# Side-chain replacements in a nanobody directed at a winged helix-turn-helix protein

The target is a winged helix-turn-helix domain-containing protein from Coriobacteriales.

Target sequence: MNGRPVELARKDFDIVALLAKRPGQVFDRAMVHDLAWDEPGDPSVVTEHIRRIRRAFAQAGCETDPIATQWGVGYSWRA

Starting nanobody, numbered sequentially rather than by an antibody scheme: EVQLVESGGGTVQPGGSLRLSCEVSGTLSSFNIWGWDRQAPGKQRELVATINDEGSADYADSVKGRFAISRDKDKNTVYLEMNNLKPEDTAVYYCDVITIYIPGGKIYVSWGQGTQVTVSS

Modelled complex:
């Protein structure tokens, strides 16, 4: 009865893998973009990717949001 | 395929201690993030502590300094040591695991059935 899939696009998966390896570490949008993308780009796109990740975990039945927003700073894998 | 069973809950007085255990059966991937959530009656479920396969741990601010998460790799078991318990720690505690399959790009979440912790004044 356990083991519910979290449906993610490739880039969303890359961001989850980045954050989950360092629980509690805060990554700002530029850091997330630099580490998850191969080329320079607009870090503002990260916000929409984070929203999609949160939705995917909720749709899998996760009642706690695994990603914390550190307002004015960035994102971290929550505890 | 993966089953998680929590144990070690019970009733204690304020200031007391409990140790929760989560036994895991089934096949796990090469990268897992283990966690403990809790939910008090009428409240939202909240994340308490996490630990990954590399041993990196993090805690909710409300339990930092009082709770400790750990793993026994040989027994495939995750623990939550709870010290200096307070009435606000009263909740059902759930063990969970997020399994990340880096080859193939898949993520799964699994939860146990929960164990009750009651801190009565």
């Amino acid at each position: 009865m356990n083991g519910r899939p979290v449906e993610l696009a490739r880039k969303d998966f890359d961001i989850v893998a980045l954050l989950a390896k360092r629980p509690g570490q805060v990554f700002d949008r530029a850091m997330v973009h630099d580490l998850a993308w191969d080329e320079p780009g607009d870090p503002s796109v990260v916000t929409e990717h984070i929203r999609r990740i949160r939705r995917a975990f909720a749709q899998a039945g996760c009642e706690t949001d695994p990603i914390a927003t550190q307002w004015g700073v960035g994102y971290s894998w929550r505890a | 395929e993966v089953q998680l069973v929590e144990s070690g809950g019970g009733t204690v007085q304020p200031g007391g201690s409990l140790r929760l255990s989560c036994e895991v059966s089934g096949t796990l991937s090469s990268f897992n993030i283990w966690g403990w959530d809790r939910q008090a009656p009428g409240k939202q479920r909240e994340l308490v502590a996490t630990i990954n396969d590399e041993g990196s741990a993090d805690y909710a601010d409300s339990v930092k300094g009082r709770f400790a998460i750990s793993r026994d790799k040989d027994k495939n078991t995750v623990y939550l040591e709870m010290n200096n318990l307070k009435p606000e720690d009263t909740a059902v505690y759930y063990c969970d695991v997020i399994t990340i399959y880096i080859p193939g790009g898949k993520i799964y979440v699994s939860w146990g059935q929960g164990t009750q912790v009651t801190v009565s004044s």

All structures and binding outcomes here are computed predictions, not measurements.

## 1. Positions 56, 59 and 100

The first candidate changes S to D at position 56, Y to F at position 59 and I to P at position 100, and ranks far worse than the starting nanobody, which remains the parent sequence. In the parent, CDR2 residues S56 and Y59 only graze the target, while I100 in CDR3 rests on target F13. Proline may distort that loop, but the candidate has no reliable pose and no single replacement can be blamed.

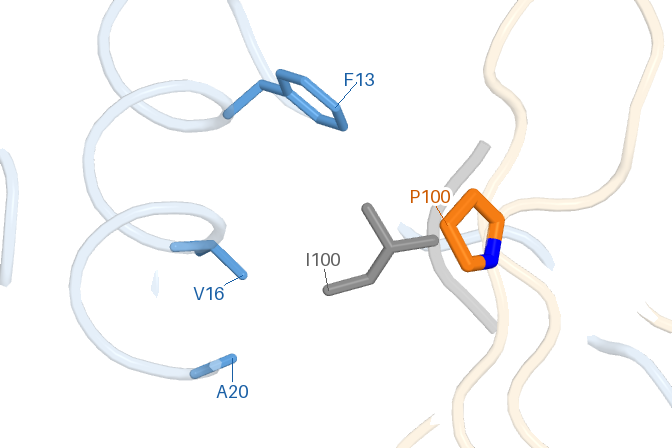
I to P at position 100, overlaid on the parent pose, with the old side chain gray, the new one orange and target F13, V16 and A20 blue. Each close-up shows one of several predicted models, with close polar atoms joined by dashes; the description keeps to bonds found in a majority of the models.

## 2. Positions 50, 108 and 109

With T to N at position 50, Y to N at position 108 and V to I at position 109, predicted affinity is lower, and the parent stands. Binder T50 originally meets target A79, Y108 covers target G3 and P5, and V109 pairs its backbone with target R4 while touching F57. The new arrangement is too uncertain to show which contact suffers.

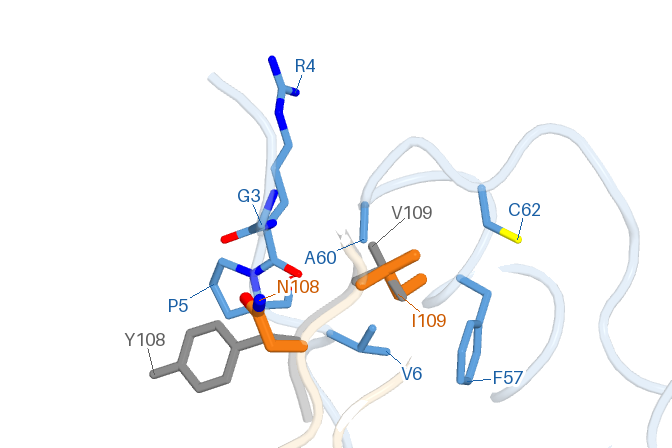
V to I at position 109 and Y to N at position 108, near target G3, R4, P5 and F57.

## 3. Positions 56, 101 and 110

Changing S to K at position 56, Y to Q at position 101 and S to G at position 110 makes the modelled interaction much weaker, so none is kept. Binder S56 and Y101 make marginal contacts, whereas S110 hydrogen-bonds to the backbone of target G3. Glycine could forfeit that bond and loosen CDR3, though no dependable pose confirms this.

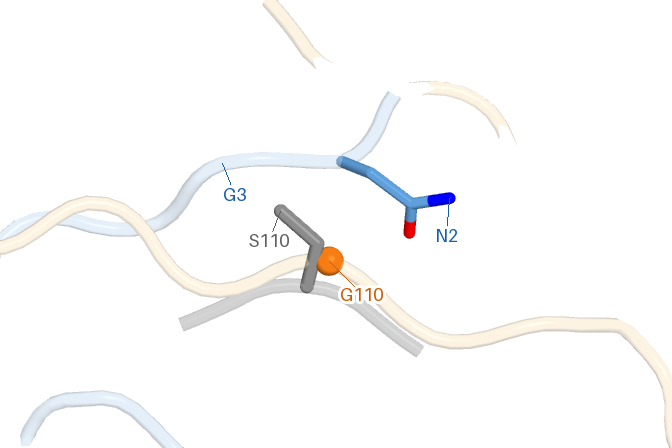
S to G at position 110, overlaid on the parent pose beside target N2 and G3.

## 4. Positions 31, 54 and 59

A candidate carrying F to R at position 31, E to D at position 54 and Y to D at position 59 ranks far worse and is dropped. Its placement is unresolved. In the parent, F31 in CDR1 lies against target A20 and K21, and E54 forms a salt bridge with that lysine. Arginine might repel the lysine, and the shorter aspartate might not reach it.

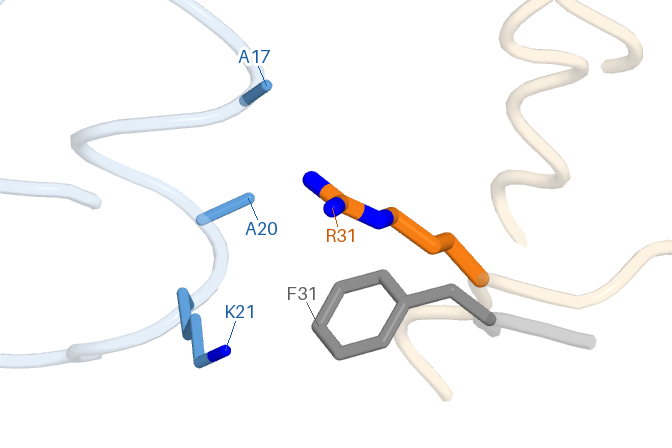
F to R at position 31, overlaid on the parent pose near target A17, A20 and K21.

## 5. Position 103

After P to R at position 103, predicted affinity is higher, and this candidate becomes the parent sequence. Neither residue holds a steady target contact, although binder N52 gains a hydrogen bond to the backbone of target A20. Local contacts do not explain the gain; removing proline may let CDR3 settle differently.

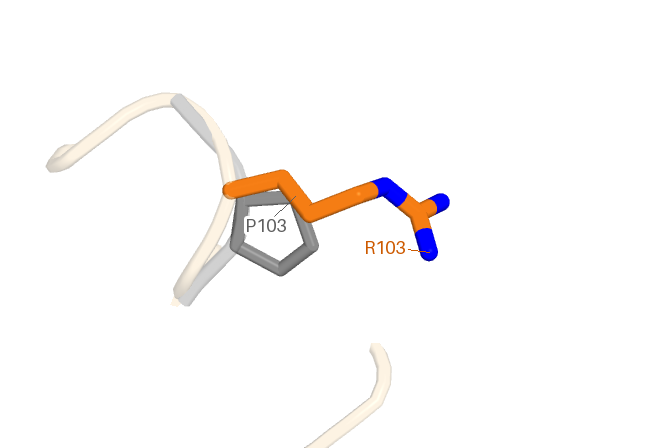
P to R at position 103, with no target residue near enough to draw.

## 6. Positions 58, 105 and 106

Together, D to E at position 58, G to S at position 105 and K to P at position 106 lower predicted affinity sharply, leaving the parent in place. Binder D58 sits against target P23, G24 and A79, while G105 and K106 skim target F13. Proline could strain CDR3, but without a trustworthy pose the cause stays open.

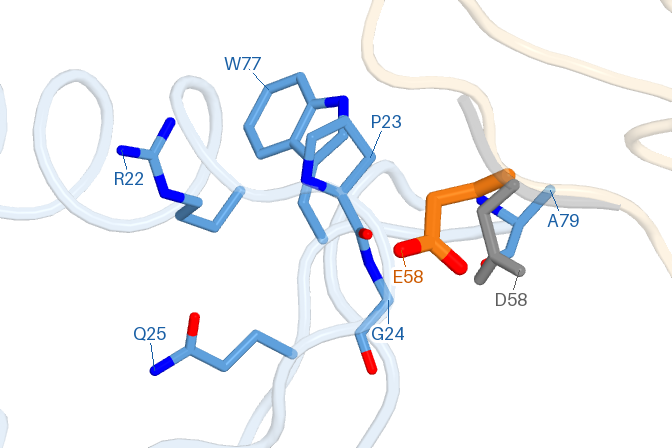
D to E at position 58, overlaid on the parent pose near target P23, G24 and A79.

## 7. Positions 33 and 105

Pairing I to V at position 33 with G to P at position 105 strengthens the modelled interaction, and both carry forward. The smaller valine keeps target W77 but gives up A20. Proline settles against target R10 and F13, which glycine hardly reaches. Added packing and a stiffer turn are plausible benefits, although neither replacement is tested alone.

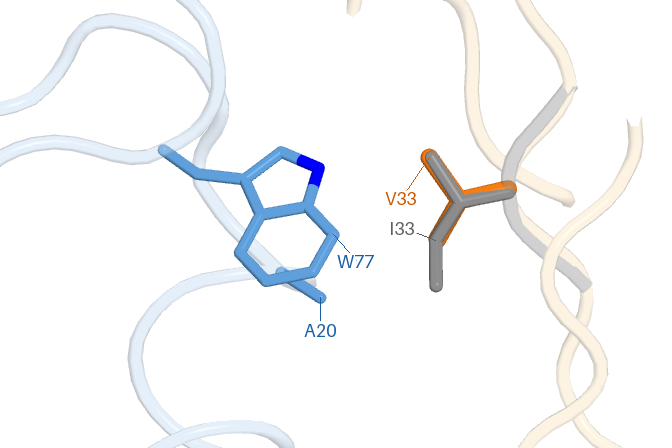
I to V at position 33, with target A20 and W77.

## 8. Position 108

The replacement Y to D at position 108 leaves predicted affinity about the same and is not adopted. Tyrosine leans on target R4 and P5, which aspartate only brushes. Binder R103 and W111 gain backbone hydrogen bonds to target R10 and N2, respectively. Either these compensate or the ring contributes little.

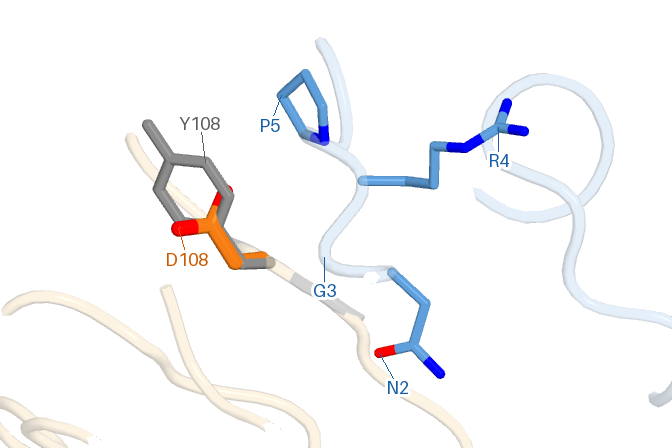
Y to D at position 108, with target N2, G3, R4 and P5.

## 9. Position 100

Changing I to F at position 100 yields a candidate that ranks better and takes over as parent. Isoleucine reaches only target F13, whereas phenylalanine spans F13, V16, A17 and A20. The larger ring appears to cover this nonpolar helix face more fully. Binder I102 also gains a backbone hydrogen bond to target R10, and binder V109 meets target C62.

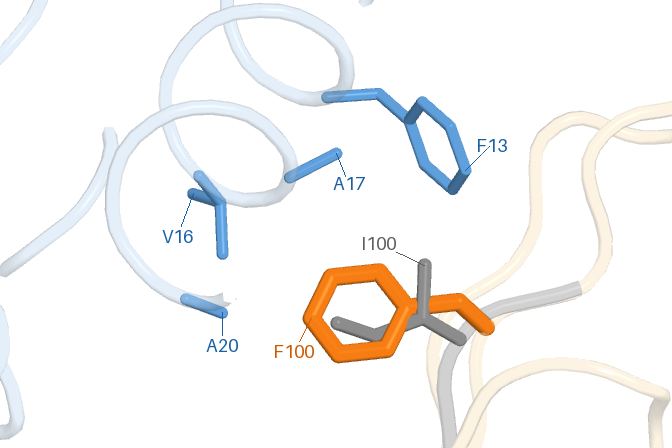
I to F at position 100, with target F13, V16, A17 and A20.

## 10. Position 108

With Y to L at position 108, the modelled interaction is essentially unchanged, so the parent keeps tyrosine. Leucine covers the same target residues, G3 and P5, again suggesting that the ring is dispensable. Elsewhere, binder F31 shifts from target A20 to A17, T50 gains a hydrogen bond to target W77, and N52 loses its bond to target A20.

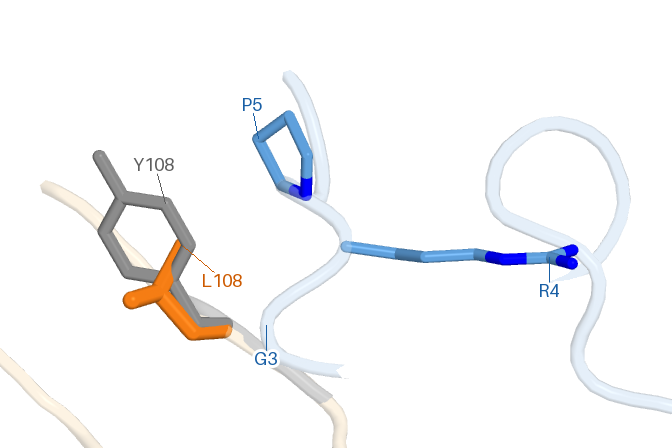
Y to L at position 108, with target G3, R4 and P5.

## 11. Position 52

For N to D at position 52, predicted affinity is far lower, and asparagine stays. This CDR2 residue hydrogen-bonds to the backbone of target A20 and K21, whereas aspartate makes only glancing contact with K21 and P23. The likely reason is that an amide can donate hydrogen bonds to carbonyls at a helix end, while a carboxylate cannot. Binder R45, S56 and I98 also lose contacts.

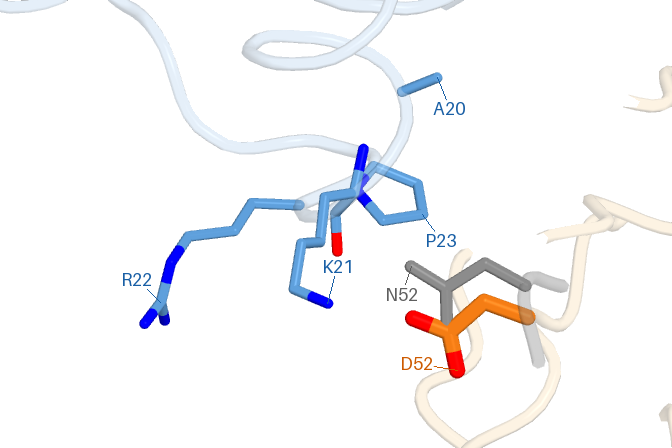
N to D at position 52, with target A20, K21, R22 and P23.

## 12. Positions 98, 102 and 108

Combining I to Y at position 98, I to F at position 102 and Y to I at position 108 makes the modelled interaction stronger, and all three enter the parent sequence. Binder Y98 retains target F57 and W77 and adds P66. Binder F102 keeps its predecessor's contacts and adds target A17, while I108 retains only target G3.

Binder T50 and F100 now engage target W77, although binder I107 and W111 lose some packing. Broader aromatic coverage may outweigh these losses, but the credit cannot be divided.

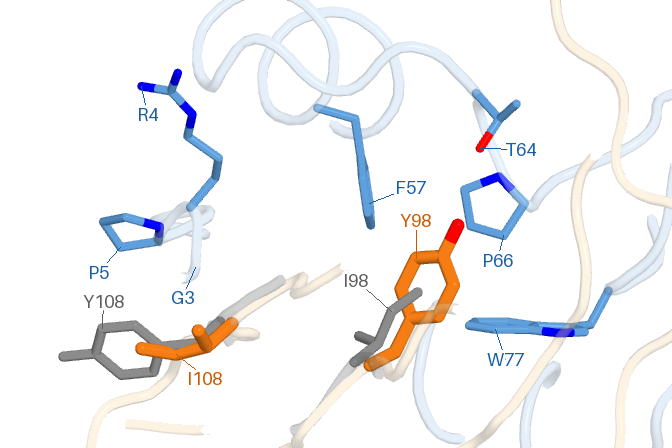
I to Y at position 98 and Y to I at position 108, with target G3, P5, F57, P66 and W77.

## 13. Position 33

The candidate with V to T at position 33 ranks far worse and is set aside. Valine touches target W77; threonine has no lasting contact, and the nanobody sits differently. Because the two are similar in size, a hydroxyl in a nonpolar contact is the probable difficulty.

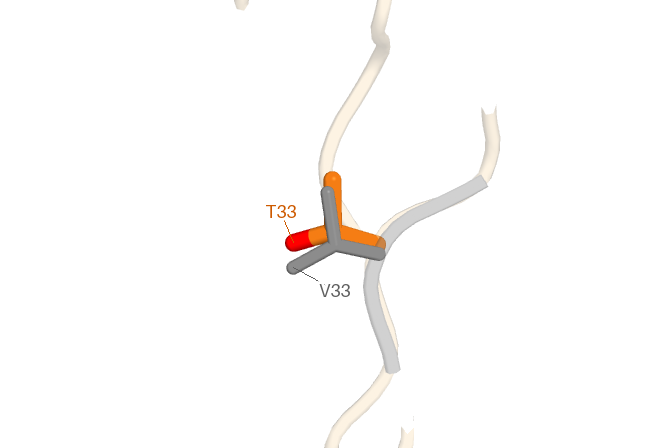
V to T at position 33, with the parent overlaid on the candidate's pose and no target residue close enough to draw.

## 14. Positions 99 and 106

When T to L at position 99 accompanies K to T at position 106, predicted affinity falls steeply, and the parent is retained. Originally T99 has no stable contact and K106 skims target V6, E7 and F13. In an altered pose, L99 meets target F13, while T106 touches target P5 and pairs with the V6 backbone. These new contacts seem to reflect a less favorable overall fit.

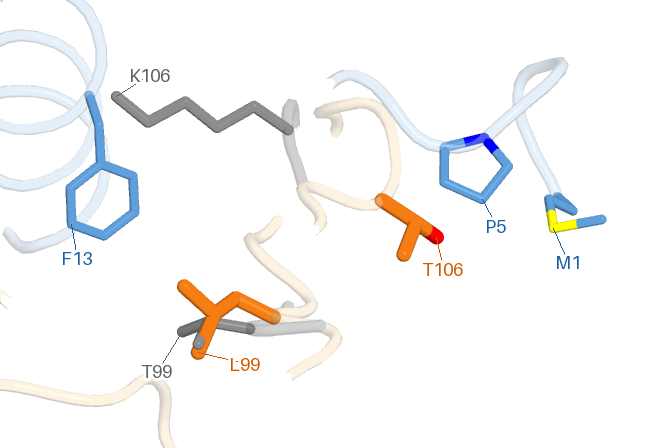
K to T at position 106 and T to L at position 99 near target M1, P5 and F13, with the parent overlaid on the candidate's pose.

## 15. Position 106

On changing K to E at position 106, the modelled interaction gets much weaker, so the replacement is discarded. Lysine only lightly touches the target, but glutamate puts a negative charge near target E7. Repulsion probably explains how so peripheral a position can cost so much.

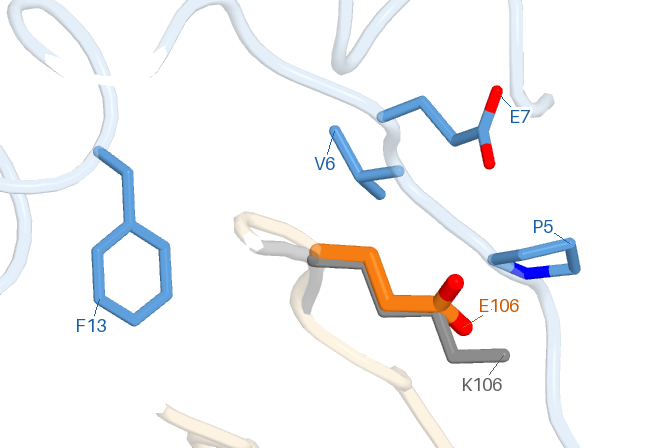
K to E at position 106, with target P5, V6, E7 and F13.

## 16. Position 103

A candidate bearing R to K at position 103 ranks about level with the parent, which keeps arginine. Both side chains merely graze target R10, suggesting that nothing here depends on arginine's particular shape.

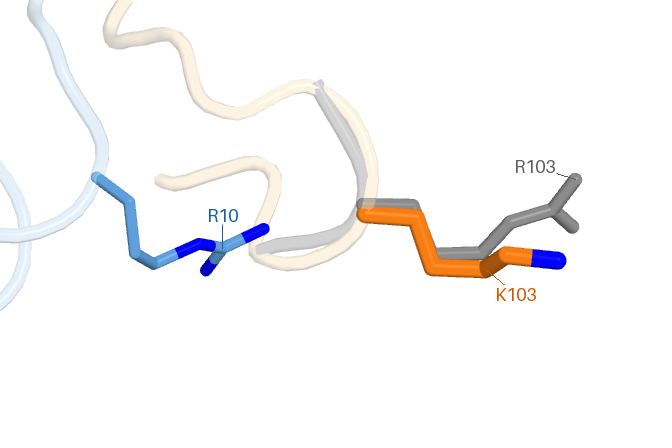
R to K at position 103, with target R10.

## 17. Position 100

Reverting F to I at position 100 gives far lower predicted affinity, and phenylalanine remains. The ring bridges the target helix and W77, while isoleucine holds no steady contact and the pose changes. Since isoleucine does reach target F13 in the starting design, the intervening replacements may have increased reliance on the ring.

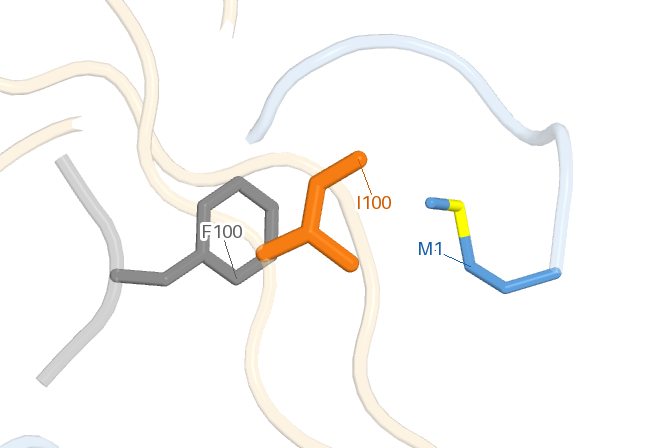
F to I at position 100 near target M1, with the parent overlaid on the candidate's pose.

## 18. Positions 34, 58 and 106

With W to F at position 34, D to N at position 58 and K to T at position 106, the candidate ranks better and becomes the parent. Position 34 has no steady target contact either way, N58 preserves packing against target P23 and G24, and T106 now rests on target P5. Binder D96 gains a salt bridge to target R78, and Y98 touches that arginine and hydrogen-bonds to target T64, while binder L47 loses target A79.

No replacement is isolated. However, threonine is tolerated at 106 here, which points toward L99, or its pairing with T106, as the problem in candidate 14.

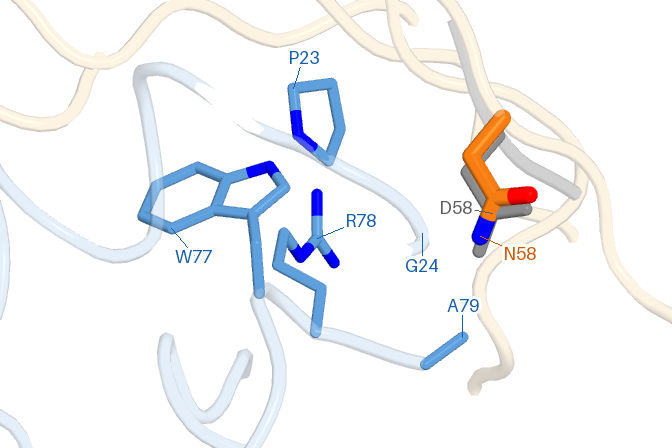
D to N at position 58, with target P23, G24, W77, R78 and A79.

## The resulting design and what the predictions favor

Candidate 18 is the best overall, with a confidently modelled interface and far higher predicted affinity than the starting nanobody.

Final sequence: EVQLVESGGGTVQPGGSLRLSCEVSGTLSSFNVFGWDRQAPGKQRELVATINDEGSANYADSVKGRFAISRDKDKNTVYLEMNNLKPEDTAVYYCDVYTFYFRGPTIIVSWGQGTQVTVSS

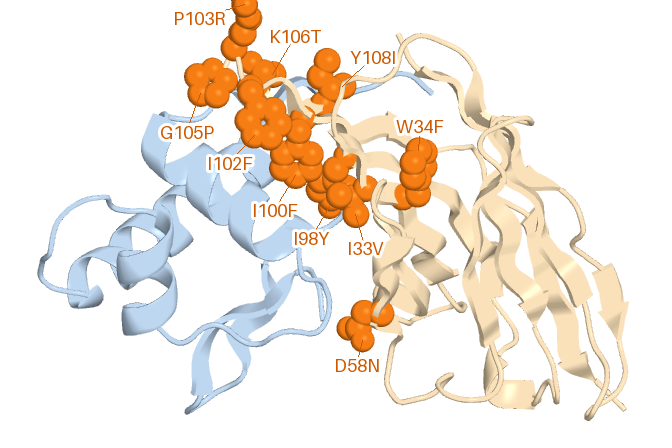
The final complex, with the target pale blue, the binder pale orange and side chains that differ from the start as orange spheres.

The predictions favor a CDR3 that covers the target's nonpolar surface with rings. The clearest case is binder F100, spanning the target helix from F13 to A20 and reaching W77. Binder F102 and P105 on that helix, and Y98 against target F57, P66 and W77, are supported only in combinations. Binder I107 and V109 pair their backbones with the target strand at V6 and R4 and place aliphatic side chains on target F57.

Outside CDR3, the models favor a nonpolar residue at 33 against target W77 and a hydrogen-bond donor at 52 for the backbone of target A20 and K21, where binder F31 also packs. Complementary charges complete the interface: binder D37 and D96 meet target R78, and binder R45 meets target E63.

Position 108 tolerates varied side chains, and 103 accepts arginine or lysine. The predictions disfavor acidic residues at 52 or 106, a polar residue at 33 and loss of the ring at 100.